Client: The site on my target, the C-terminal cupin domain of a type II phosphomannose isomerase from the Parcubacteria group, consists largely of strands bearing leucine, isoleucine and valine, with serine and threonine among them. How does a nanobody cover so greasy a surface while still satisfying those hydroxyls?

The target is: MEALEVRELPWGREEVLIKTDTVAVKLITVKPGQRNSLQRHARRAESWTILSDAGGTVHIDEAEMPAKEGAMFSVPVGALHRFTAPPDAEMKILEVWSGECDQNDIERLEDDYGRV

The starting nanobody is: QVQLQESGGGSVQPGGSLTLSCAASGYNVILFFMGWFRQAPGKENEGVAAINAPDGTITYADSVKGRFTISRDNAKDTVYLRMNSLKPEDTAIYYCASVVFDRVTREVALYWGQGTQVTVSS

Folding the sequences together gives this model.
């Protein structure tokens, strides 16, 4: 089955597979050496499963952790978060939203592409 | 390939109960998300209940909270939807869906079952 929506972003792409008022499932691809904005959400939590095998890092609040294949992370409501691809390979993440799933519920604190 | 097969639909009176099941079959796959969706005549597909399998997070649509319970039998790759206190508004075709990771190809895909009819007659 094809994605409901594909969003191209400066750092990679998002493929929205499921989107309801209370859950979303996205496949995230981060280009080599790139990272998404440092961000948080007021009304949703996220979970991440790392699908790629070339590494990278995951940032949740004050913790920075290696993005090992198969690793799972919980991003509570309000937690600052970011993922960074390794310099020479893509990073792929299965991202699940739970709570109030509103695409506009985002606060960007840092962004390499000036979208703050 | 993954196949999802729903069962347990039928007709009940208001206030009645039904349990739906969705059995997943596939080789060398991991099921990351399993959920129930429904479509009533003339309406768009809506999410009912879901389990994010990696961390066990469960979500419900507001319209079913307190009446429906989703659960999963990890040993059988089967997800259940126990529906209590059924109302005529719950009448719909109920679909199981799963986001599946193929361990060999390392690709992700969304699969849907064929649907099972639930009818709550007044």
């Amino acid at each position: 089955m094809e994605a409901l929506e594909v969003r191209e972003l400066p750092w990679g792409r998002e493929e929205v597979l499921i989107k309801t008022d209370t859950v979303a499932v996205k496949l995230i691809t981060v280009k080599p050496g790139q990272r998404n904005s440092l961000q948080r959400h007021a009304r949703r939590a996220e979970s991440w499963t790392i699908l790629s095998d070339a590494g990278g890092t995951v940032h949740i609040d004050e913790a920075e952790m290696p993005a090992k294949e198969g690793a799972m992370f919980s991003v509570p409501v309000g937690a600052l978060h970011r993922f960074t691809a390794p310099p020479d390979a893509e990073m792929k993440i299965l991202e699940v939203w739970s709570g109030e799933c509103d695409q506009n519920d985002i606060e960007r604190l840092e962004d390499d592409y000036g979208r703050v | 390939q993954v196949q999802l097969q729903e069962s347990g639909g039928g007709s009940v009176q208001p206030g009645g109960s039904l349990t739906l099941s969705c059995a997943a079959s596939g080789y060398n796959v991991i099921l990351f998300f399993m959920g129930w969706f429904r479509q009533a005549p003339g309406k768009e597909n809506e999410g009912v209940a879901a389990i994010n399998a990696p961390d066990g997070t469960i979500t419900y649509a507001d319209s079913v909270k307190g009446r429906f319970t989703i659960s999963r039998d990890n040993a059988k790759d089967t997800v259940y939807l126990r529906m209590n206190s059924l109302k005529p508004e719950d009448t719909a075709i109920y679909y199981c869906a799963s986001v599946v990771f193929d361990r060999v190809t390392r690709e992700v895909a969304l699969y849907w079952g064929q649907g099972t009819q639930v009818t709550v007659s007044s």

Consultant: All structures and binding effects here are computed predictions, not experimental measurements. Numbering runs sequentially along each chain, without an antibody scheme, and residues are the binder's unless I assign them to the target.

At the start, Phe32 and Phe33 in CDR1 and Val99, Phe101, Val108 and Leu110 in CDR3 cover nonpolar side chains. Asn52 in CDR2 hydrogen-bonds to target Ser47, and Arg106 in CDR3 forms a salt bridge with target Glu69. Each variant is compared with its parent, the best design so far.

Client: What happens with Phe33 to Ala, Asn52 to Tyr and Arg106 to Pro?

Consultant: This variant is far less likely to bind, by the model. It has no reliable placement, so its contacts are unknown. Alanine lacks the ring that covers target Ile18, Val23 and Val25, and proline cannot form the salt bridge, but the replacements cannot be judged separately.

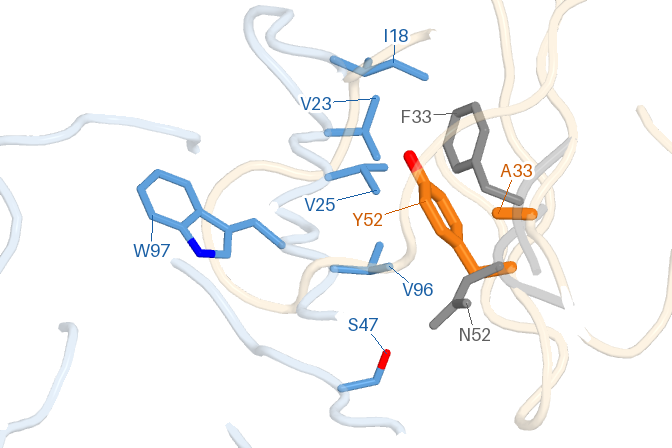
Phe33 to Ala and Asn52 to Tyr on the parent's pose near target Ile18, Val25 and Ser47, with old side chains gray, new ones orange and target residues blue. Dashes in these pictures mark polar contacts in a single prediction; the text counts only contacts that most of the models share.

Client: And Asp55 to Ile with Thr57 to Ser?

Consultant: Predicted affinity is essentially unchanged, and the parent stays. Both CDR2 positions only graze the target before and after, which may explain the tolerance despite some shifts in contacts elsewhere.

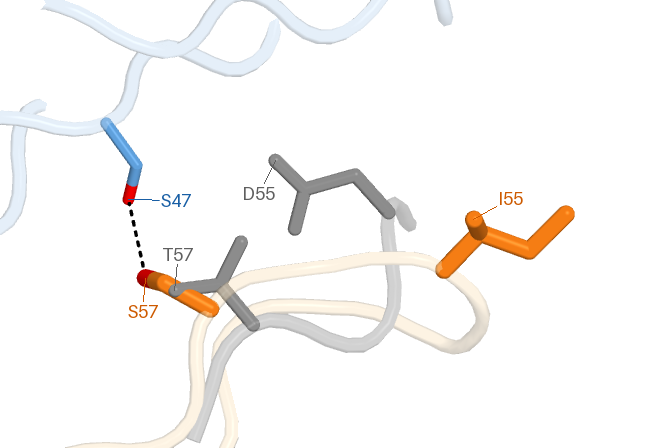
Asp55 to Ile and Thr57 to Ser near target Ser47, with the parent laid onto the new pose.

Client: What about Asn52 to Val and Val99 to Leu?

Consultant: The pair is predicted to bind more weakly. Val52 still touches target Val96 but cannot hydrogen-bond to target Ser47. Leu99 meets the same partners as valine, target Leu17, Val25 and Leu94, while Phe33 loses target Val25. Either the missing bond or crowding by leucine could be responsible.

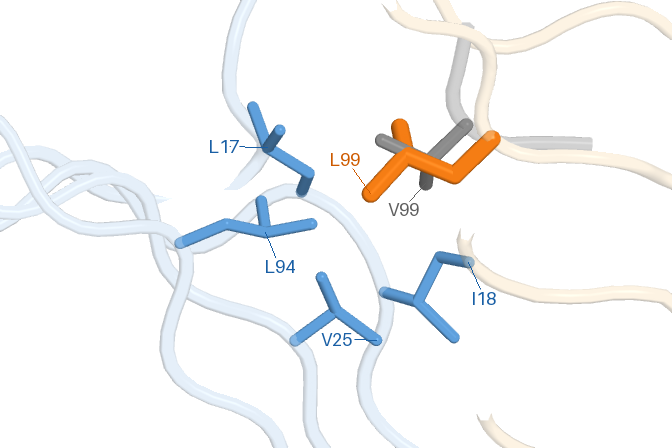
Val99 to Leu among target Leu17, Ile18, Val25 and Leu94.

Client: How about Phe33 to Ile, Asp55 to Ser and Arg106 to Tyr?

Consultant: Predicted affinity decreases sharply. Ile33 touches target Val25 and Val96 but gives up target Ile18 and Val23. Tyr106 loses both the salt bridge and arginine's hydrogen bond to the backbone of target Leu51. Ser55 stays peripheral, so the other two are likelier causes.

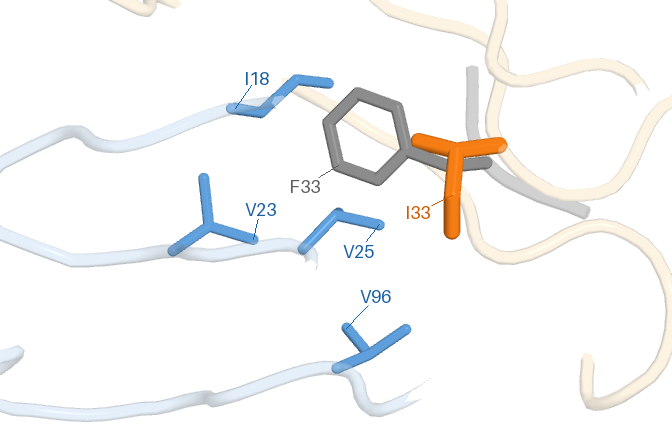
Phe33 to Ile beside target Ile18, Val23, Val25 and Val96.

Client: What do Phe33 to Pro and Phe101 to Tyr do?

Consultant: They are predicted to make binding worse. Pro33 also lets go of target Ile18 and Val23, whereas Tyr101 stays against target Leu51. Arg106 gains a salt bridge with target Asp53, apparently too little to compensate.

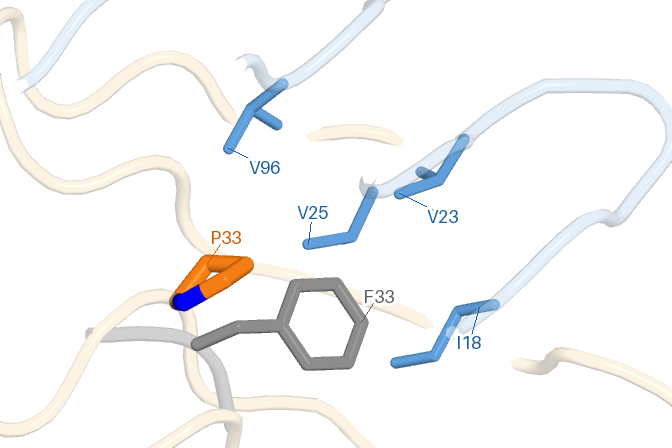
Phe33 to Pro beside target Ile18, Val23, Val25 and Val96.

Client: And Phe33 to Trp with Arg106 to Tyr?

Consultant: That variant is less likely to bind, by the model. Trp33 keeps phenylalanine's partners and adds target Val96. Tyr106 hydrogen-bonds to target Glu69, but without arginine's charge pairing or backbone bond. That loss may outweigh the extra coverage, though tryptophan's bulk could also carry a cost.

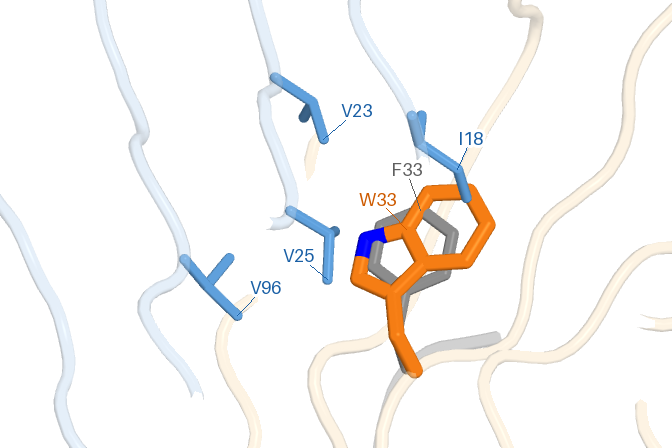
Phe33 to Trp beside target Ile18, Val23, Val25 and Val96.

Client: What of Asn52 to Asp, Val108 to Arg and Leu110 to Gln?

Consultant: Binding is predicted to be much worse, and no dependable pose emerges. In the parent, Val108 lies against target Leu27 and Leu110 against target Ile18. Charged or polar groups plausibly suit those surfaces poorly, since they must shed water with little in return. Aspartate's share is unresolved.

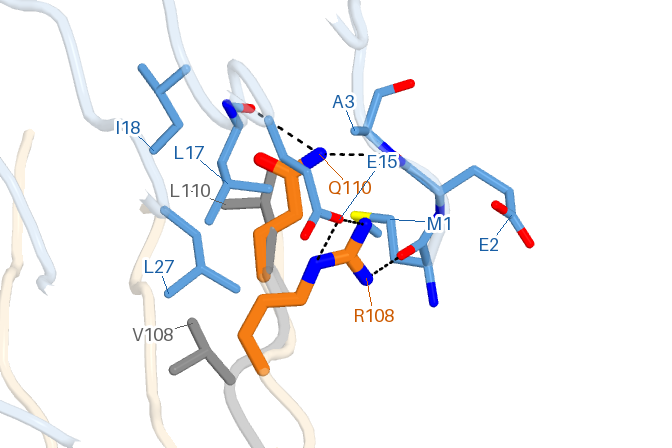
Val108 to Arg and Leu110 to Gln near target Leu17, Ile18 and Leu27.

Client: What about Asn52 to Gln and Phe101 to Ile?

Consultant: This variant is predicted to bind more tightly and becomes the parent. Gln52 keeps the hydrogen bond to target Ser47 and the contact with target Val96, while position 101 moves from target Leu51 to target Leu94. The longer amide or the smaller hydrophobic group may fit more comfortably, but the contacts do not say which.

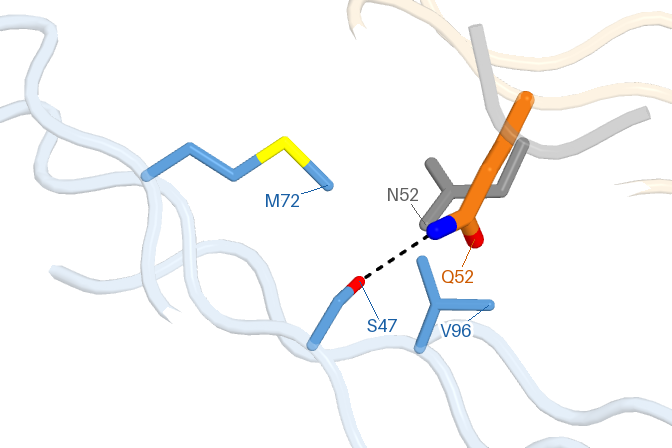
Asn52 to Gln beside target Ser47, Met72 and Val96.

Client: How do Gln52 to Arg and Val108 to Tyr fare?

Consultant: Predicted affinity decreases greatly. Both side chains actually reach further: Arg52 adds a hydrogen bond to target Ser98, and Tyr108 spreads from target Leu27 onto target Met1, Leu17, Leu51 and Leu94. However, Phe33 loses target Val25 and Arg106 loses its salt bridge. The added bulk may disturb contacts that matter more.

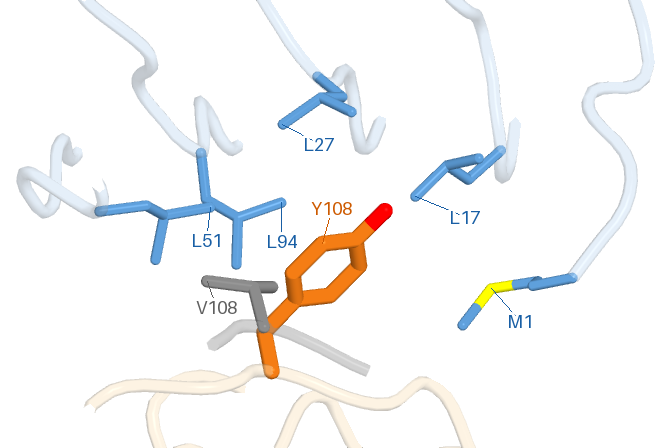
Val108 to Tyr near target Leu17, Leu27 and Leu51, with the parent laid onto the new pose.

Client: And Phe32 to Trp with Ile101 to Val?

Consultant: It is predicted to bind about as well as the parent, which is retained. Trp32 trades target Leu94 and Val96 for target Leu51 and Gly70, and Val101 also shifts to target Leu51. Gln52 gains a hydrogen bond to target Thr49 while Phe33 loses target Val23, so the changes may cancel.

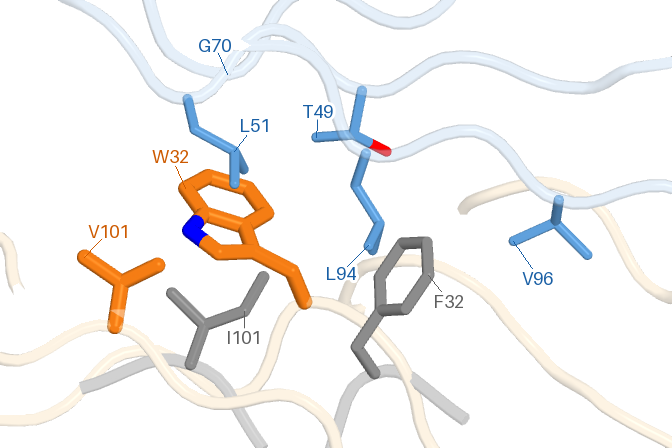
Phe32 to Trp and Ile101 to Val near target Thr49, Leu51, Gly70 and Leu94.

Client: What happens with Phe32 to Leu and Gln52 to Asp?

Consultant: Predicted affinity increases, and both replacements carry forward. Leu32 keeps target Leu94 but leaves target Thr49 and Val96. Asp52 preserves the bond to target Ser47, and Pro54 loses target Met72. These sparser contacts do not explain the gain.

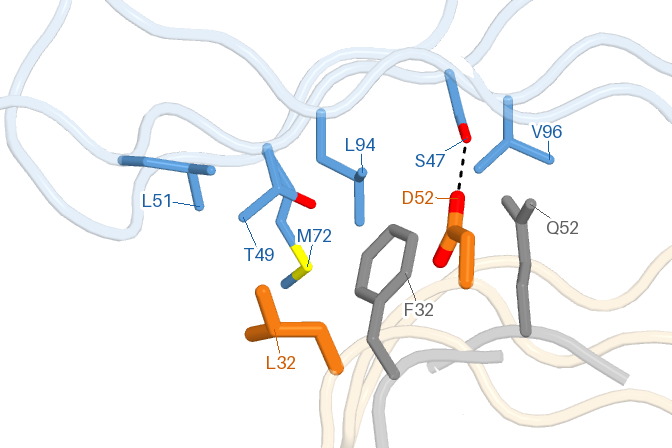
Gln52 to Asp and Phe32 to Leu near target Ser47, Thr49, Leu94 and Val96.

Client: What about Thr57 to Pro, Val108 to His and Leu110 to Lys?

Consultant: The combination is predicted to bind worse. Pro57 settles against target Ser47, His108 hydrogen-bonds to target Glu15, and Lys110 bonds to the backbone of target Leu17. Yet position 110 loses target Ile18, and Val99 loses target Leu94. New polar bonds seem a poor exchange for that nonpolar cover.

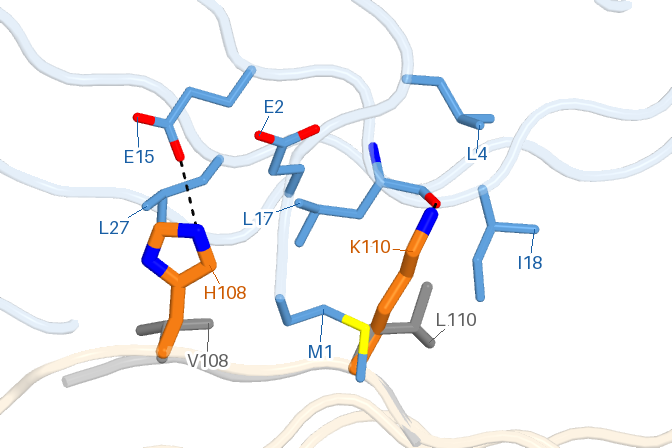
Leu110 to Lys and Val108 to His near target Glu15, Leu17, Ile18 and Leu27.

Client: And Asp52 to Gln, Ala53 to Leu and Gly56 to Thr?

Consultant: This variant is more likely to bind, by the model, and is the new parent. Gln52 hydrogen-bonds to target Ser47 and Thr49 and to the backbones of target Ser47 and Leu94. An amide both donates and accepts hydrogen bonds, which suits such a patch. Leu53 bonds through its backbone to target Thr49, Pro54 meets target Gly70 and Met72, Thr56 stays marginal, and Phe33 loses target Ile18. Glutamine is less connected in the earlier parent, so its new surroundings probably help position it.

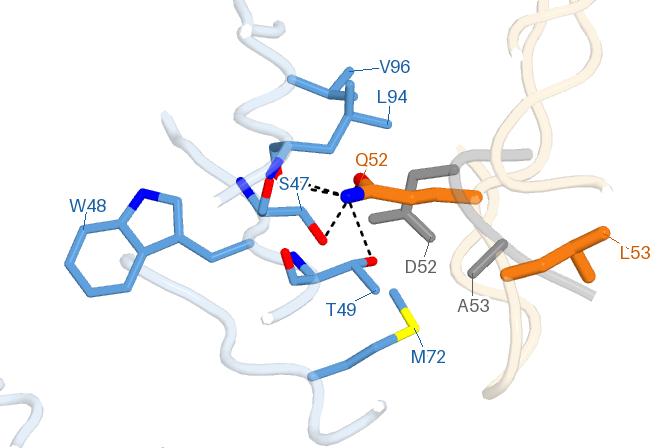
Asp52 to Gln and Ala53 to Leu near target Ser47, Thr49, Met72 and Leu94.

Client: What do Phe33 to Ile and Leu110 to Gln do?

Consultant: The result is predicted to bind far more weakly. Ile33 exchanges target Val96 for target Leu94. Gln110 bonds to the backbone of target Leu17 but abandons target Met1 and Ile18. Gln52 also loses part of its hydrogen bonding, suggesting that the polar network depends on the surrounding hydrophobic fit.

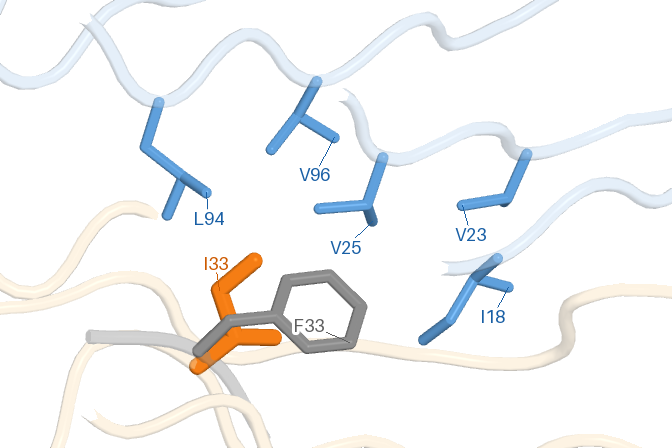
Phe33 to Ile beside target Val25, Leu94 and Val96.

Client: How about Phe33 to Gly with Asp55 to Lys?

Consultant: There is a large decrease in predicted affinity. Gly33 makes no lasting contact where the ring covers target Val25 and Val96, and Lys55 only brushes target Met72, against which aspartate rests. Framework Gly47 also loses its backbone bonds to target Thr20 and Thr22. A gap left by the ring is a plausible cause.

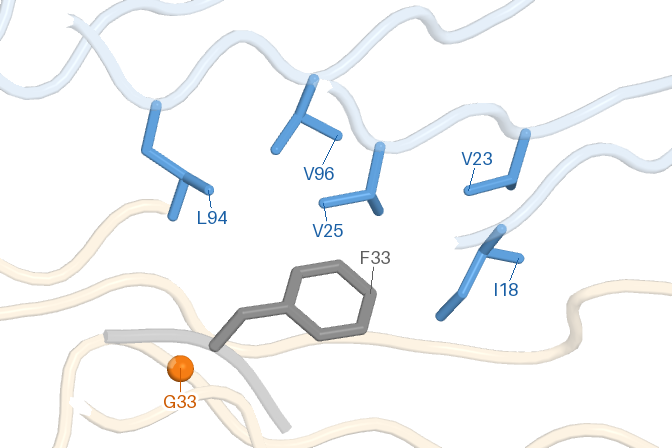
Phe33 to Gly beside target Val25, Leu94 and Val96.

Client: And Pro54 to Ala with Arg106 to Leu?

Consultant: Weaker binding is predicted. Ala54 keeps target Met72 but loses target Gly70. Leu106 forms neither the salt bridge with target Glu69 nor the bond to target Leu51, and Gln52 loses its bond to target Thr49. Either replacement could contribute.

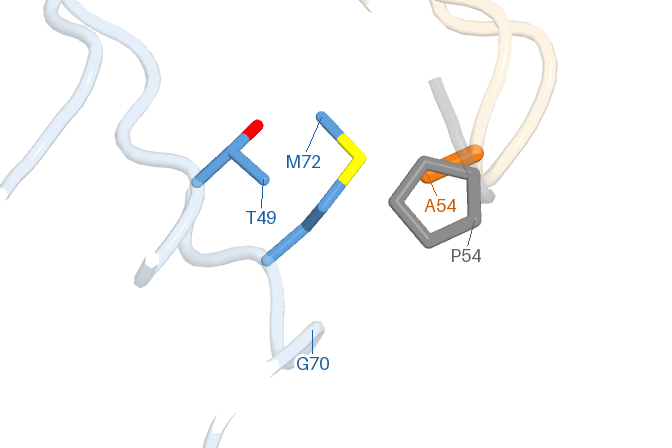
Pro54 to Ala near target Thr49, Gly70 and Met72.

Client: What of Phe33 to Ile, Asp55 to Gln and Leu110 to Lys?

Consultant: By the model, this variant is much less likely to bind. Ile33 again loses target Val96, while Gln55 retains target Met72. Lys110 bonds to the backbones of target Glu2 and Leu17 but leaves target Ile18, and Gly47 loses its backbone bonds. Again, the added polar contacts appear unable to compensate.

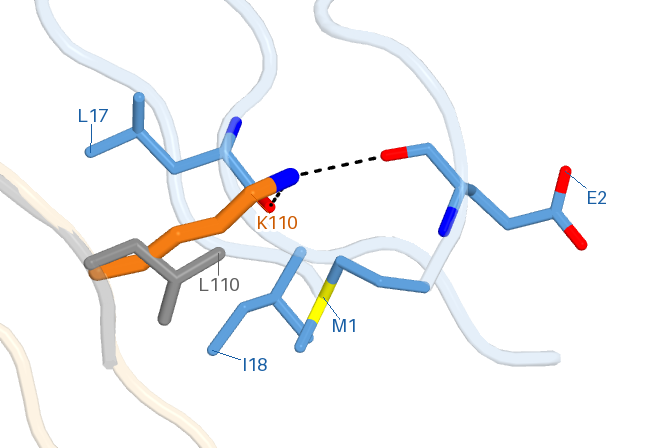
Leu110 to Lys near target Met1, Glu2, Leu17 and Ile18.

Client: What happens with Phe33 to Gly and Val108 to Ser?

Consultant: The variant is predicted to bind far worse and cannot be placed with confidence. It removes the ring over target Val25 and Val96 and puts a hydroxyl where valine meets target Leu27, probably weakening separate hydrophobic patches together.

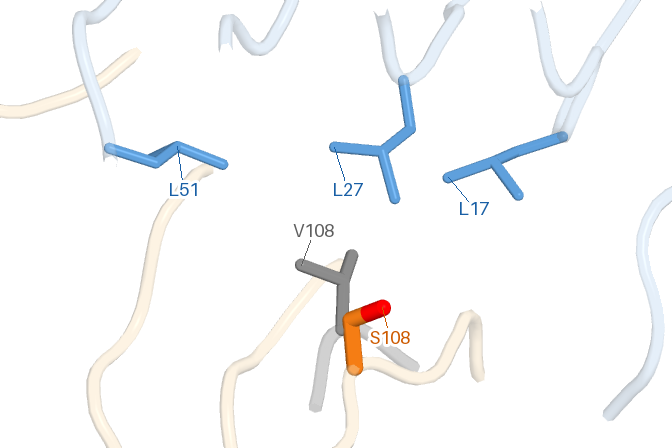
Val108 to Ser on the parent's pose near target Leu17, Leu27 and Leu51.

Client: And Thr56 to Tyr with Ala97 to Lys?

Consultant: Predicted affinity decreases. Thr56 and Ala97 skim target Met72 and Ile18 respectively, and neither replacement holds a steady contact. The binder shifts, with Leu32 losing target Leu51 and Phe33 trading target Val96 for target Ile18. The larger side chains may act indirectly, by changing how the loops sit.

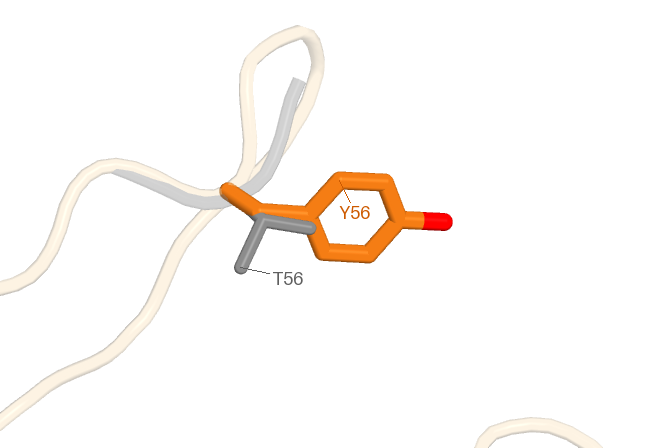
Thr56 to Tyr, with the parent laid onto the new pose and no target residue close enough to draw.

Client: Which design comes out best overall?

Consultant: The one carrying Phe32 to Leu, Asn52 to Gln, Ala53 to Leu, Gly56 to Thr and Phe101 to Ile. It is predicted to bind far better than the start, with a confidently modelled interface.

Its sequence is: QVQLQESGGGSVQPGGSLTLSCAASGYNVILLFMGWFRQAPGKENEGVAAIQLPDTTITYADSVKGRFTISRDNAKDTVYLRMNSLKPEDTAIYYCASVVIDRVTREVALYWGQGTQVTVSS

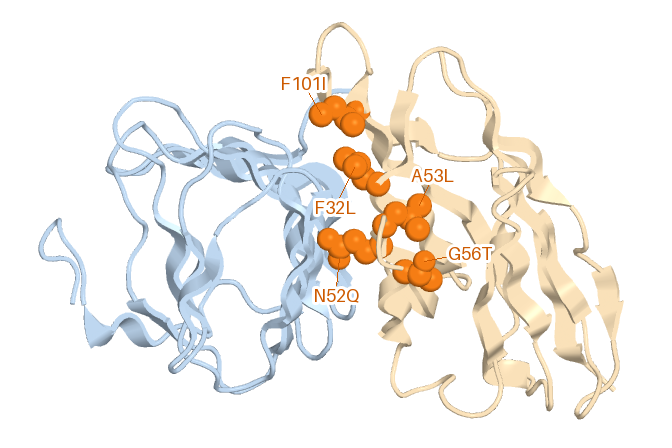
The final complex, with the target pale blue, the binder pale orange and side chains that differ from the start as orange spheres.

Client: So what does this target want from a binder?

Consultant: The predictions favor broad nonpolar cover with well-placed polar groups, although replacements come in combinations, so each preference is an inference. They favor phenylalanine at 33 over target Val25 and Val96, valine at 108 against target Leu27, and leucine at 110 against target Met1, Leu17 and Ile18. Leu32 and Val99 flank target Leu94, while framework Phe37 and Trp112 cover target Ile18.

At 52 they favor a modestly sized hydrogen-bonding partner for target Ser47, with glutamine alongside Leu53 and Pro54 also reaching target Thr49. At 106 they favor arginine, which engages target Glu69 and the backbone of target Leu51. Positions 55 and 57 look more tolerant.

They disfavor replacing Phe33 or Arg106, putting polar or charged groups at 108 and 110, and adding bulk that shifts the pose. Extra contacts alone are a poor guide to predicted affinity when they come at the expense of existing ones.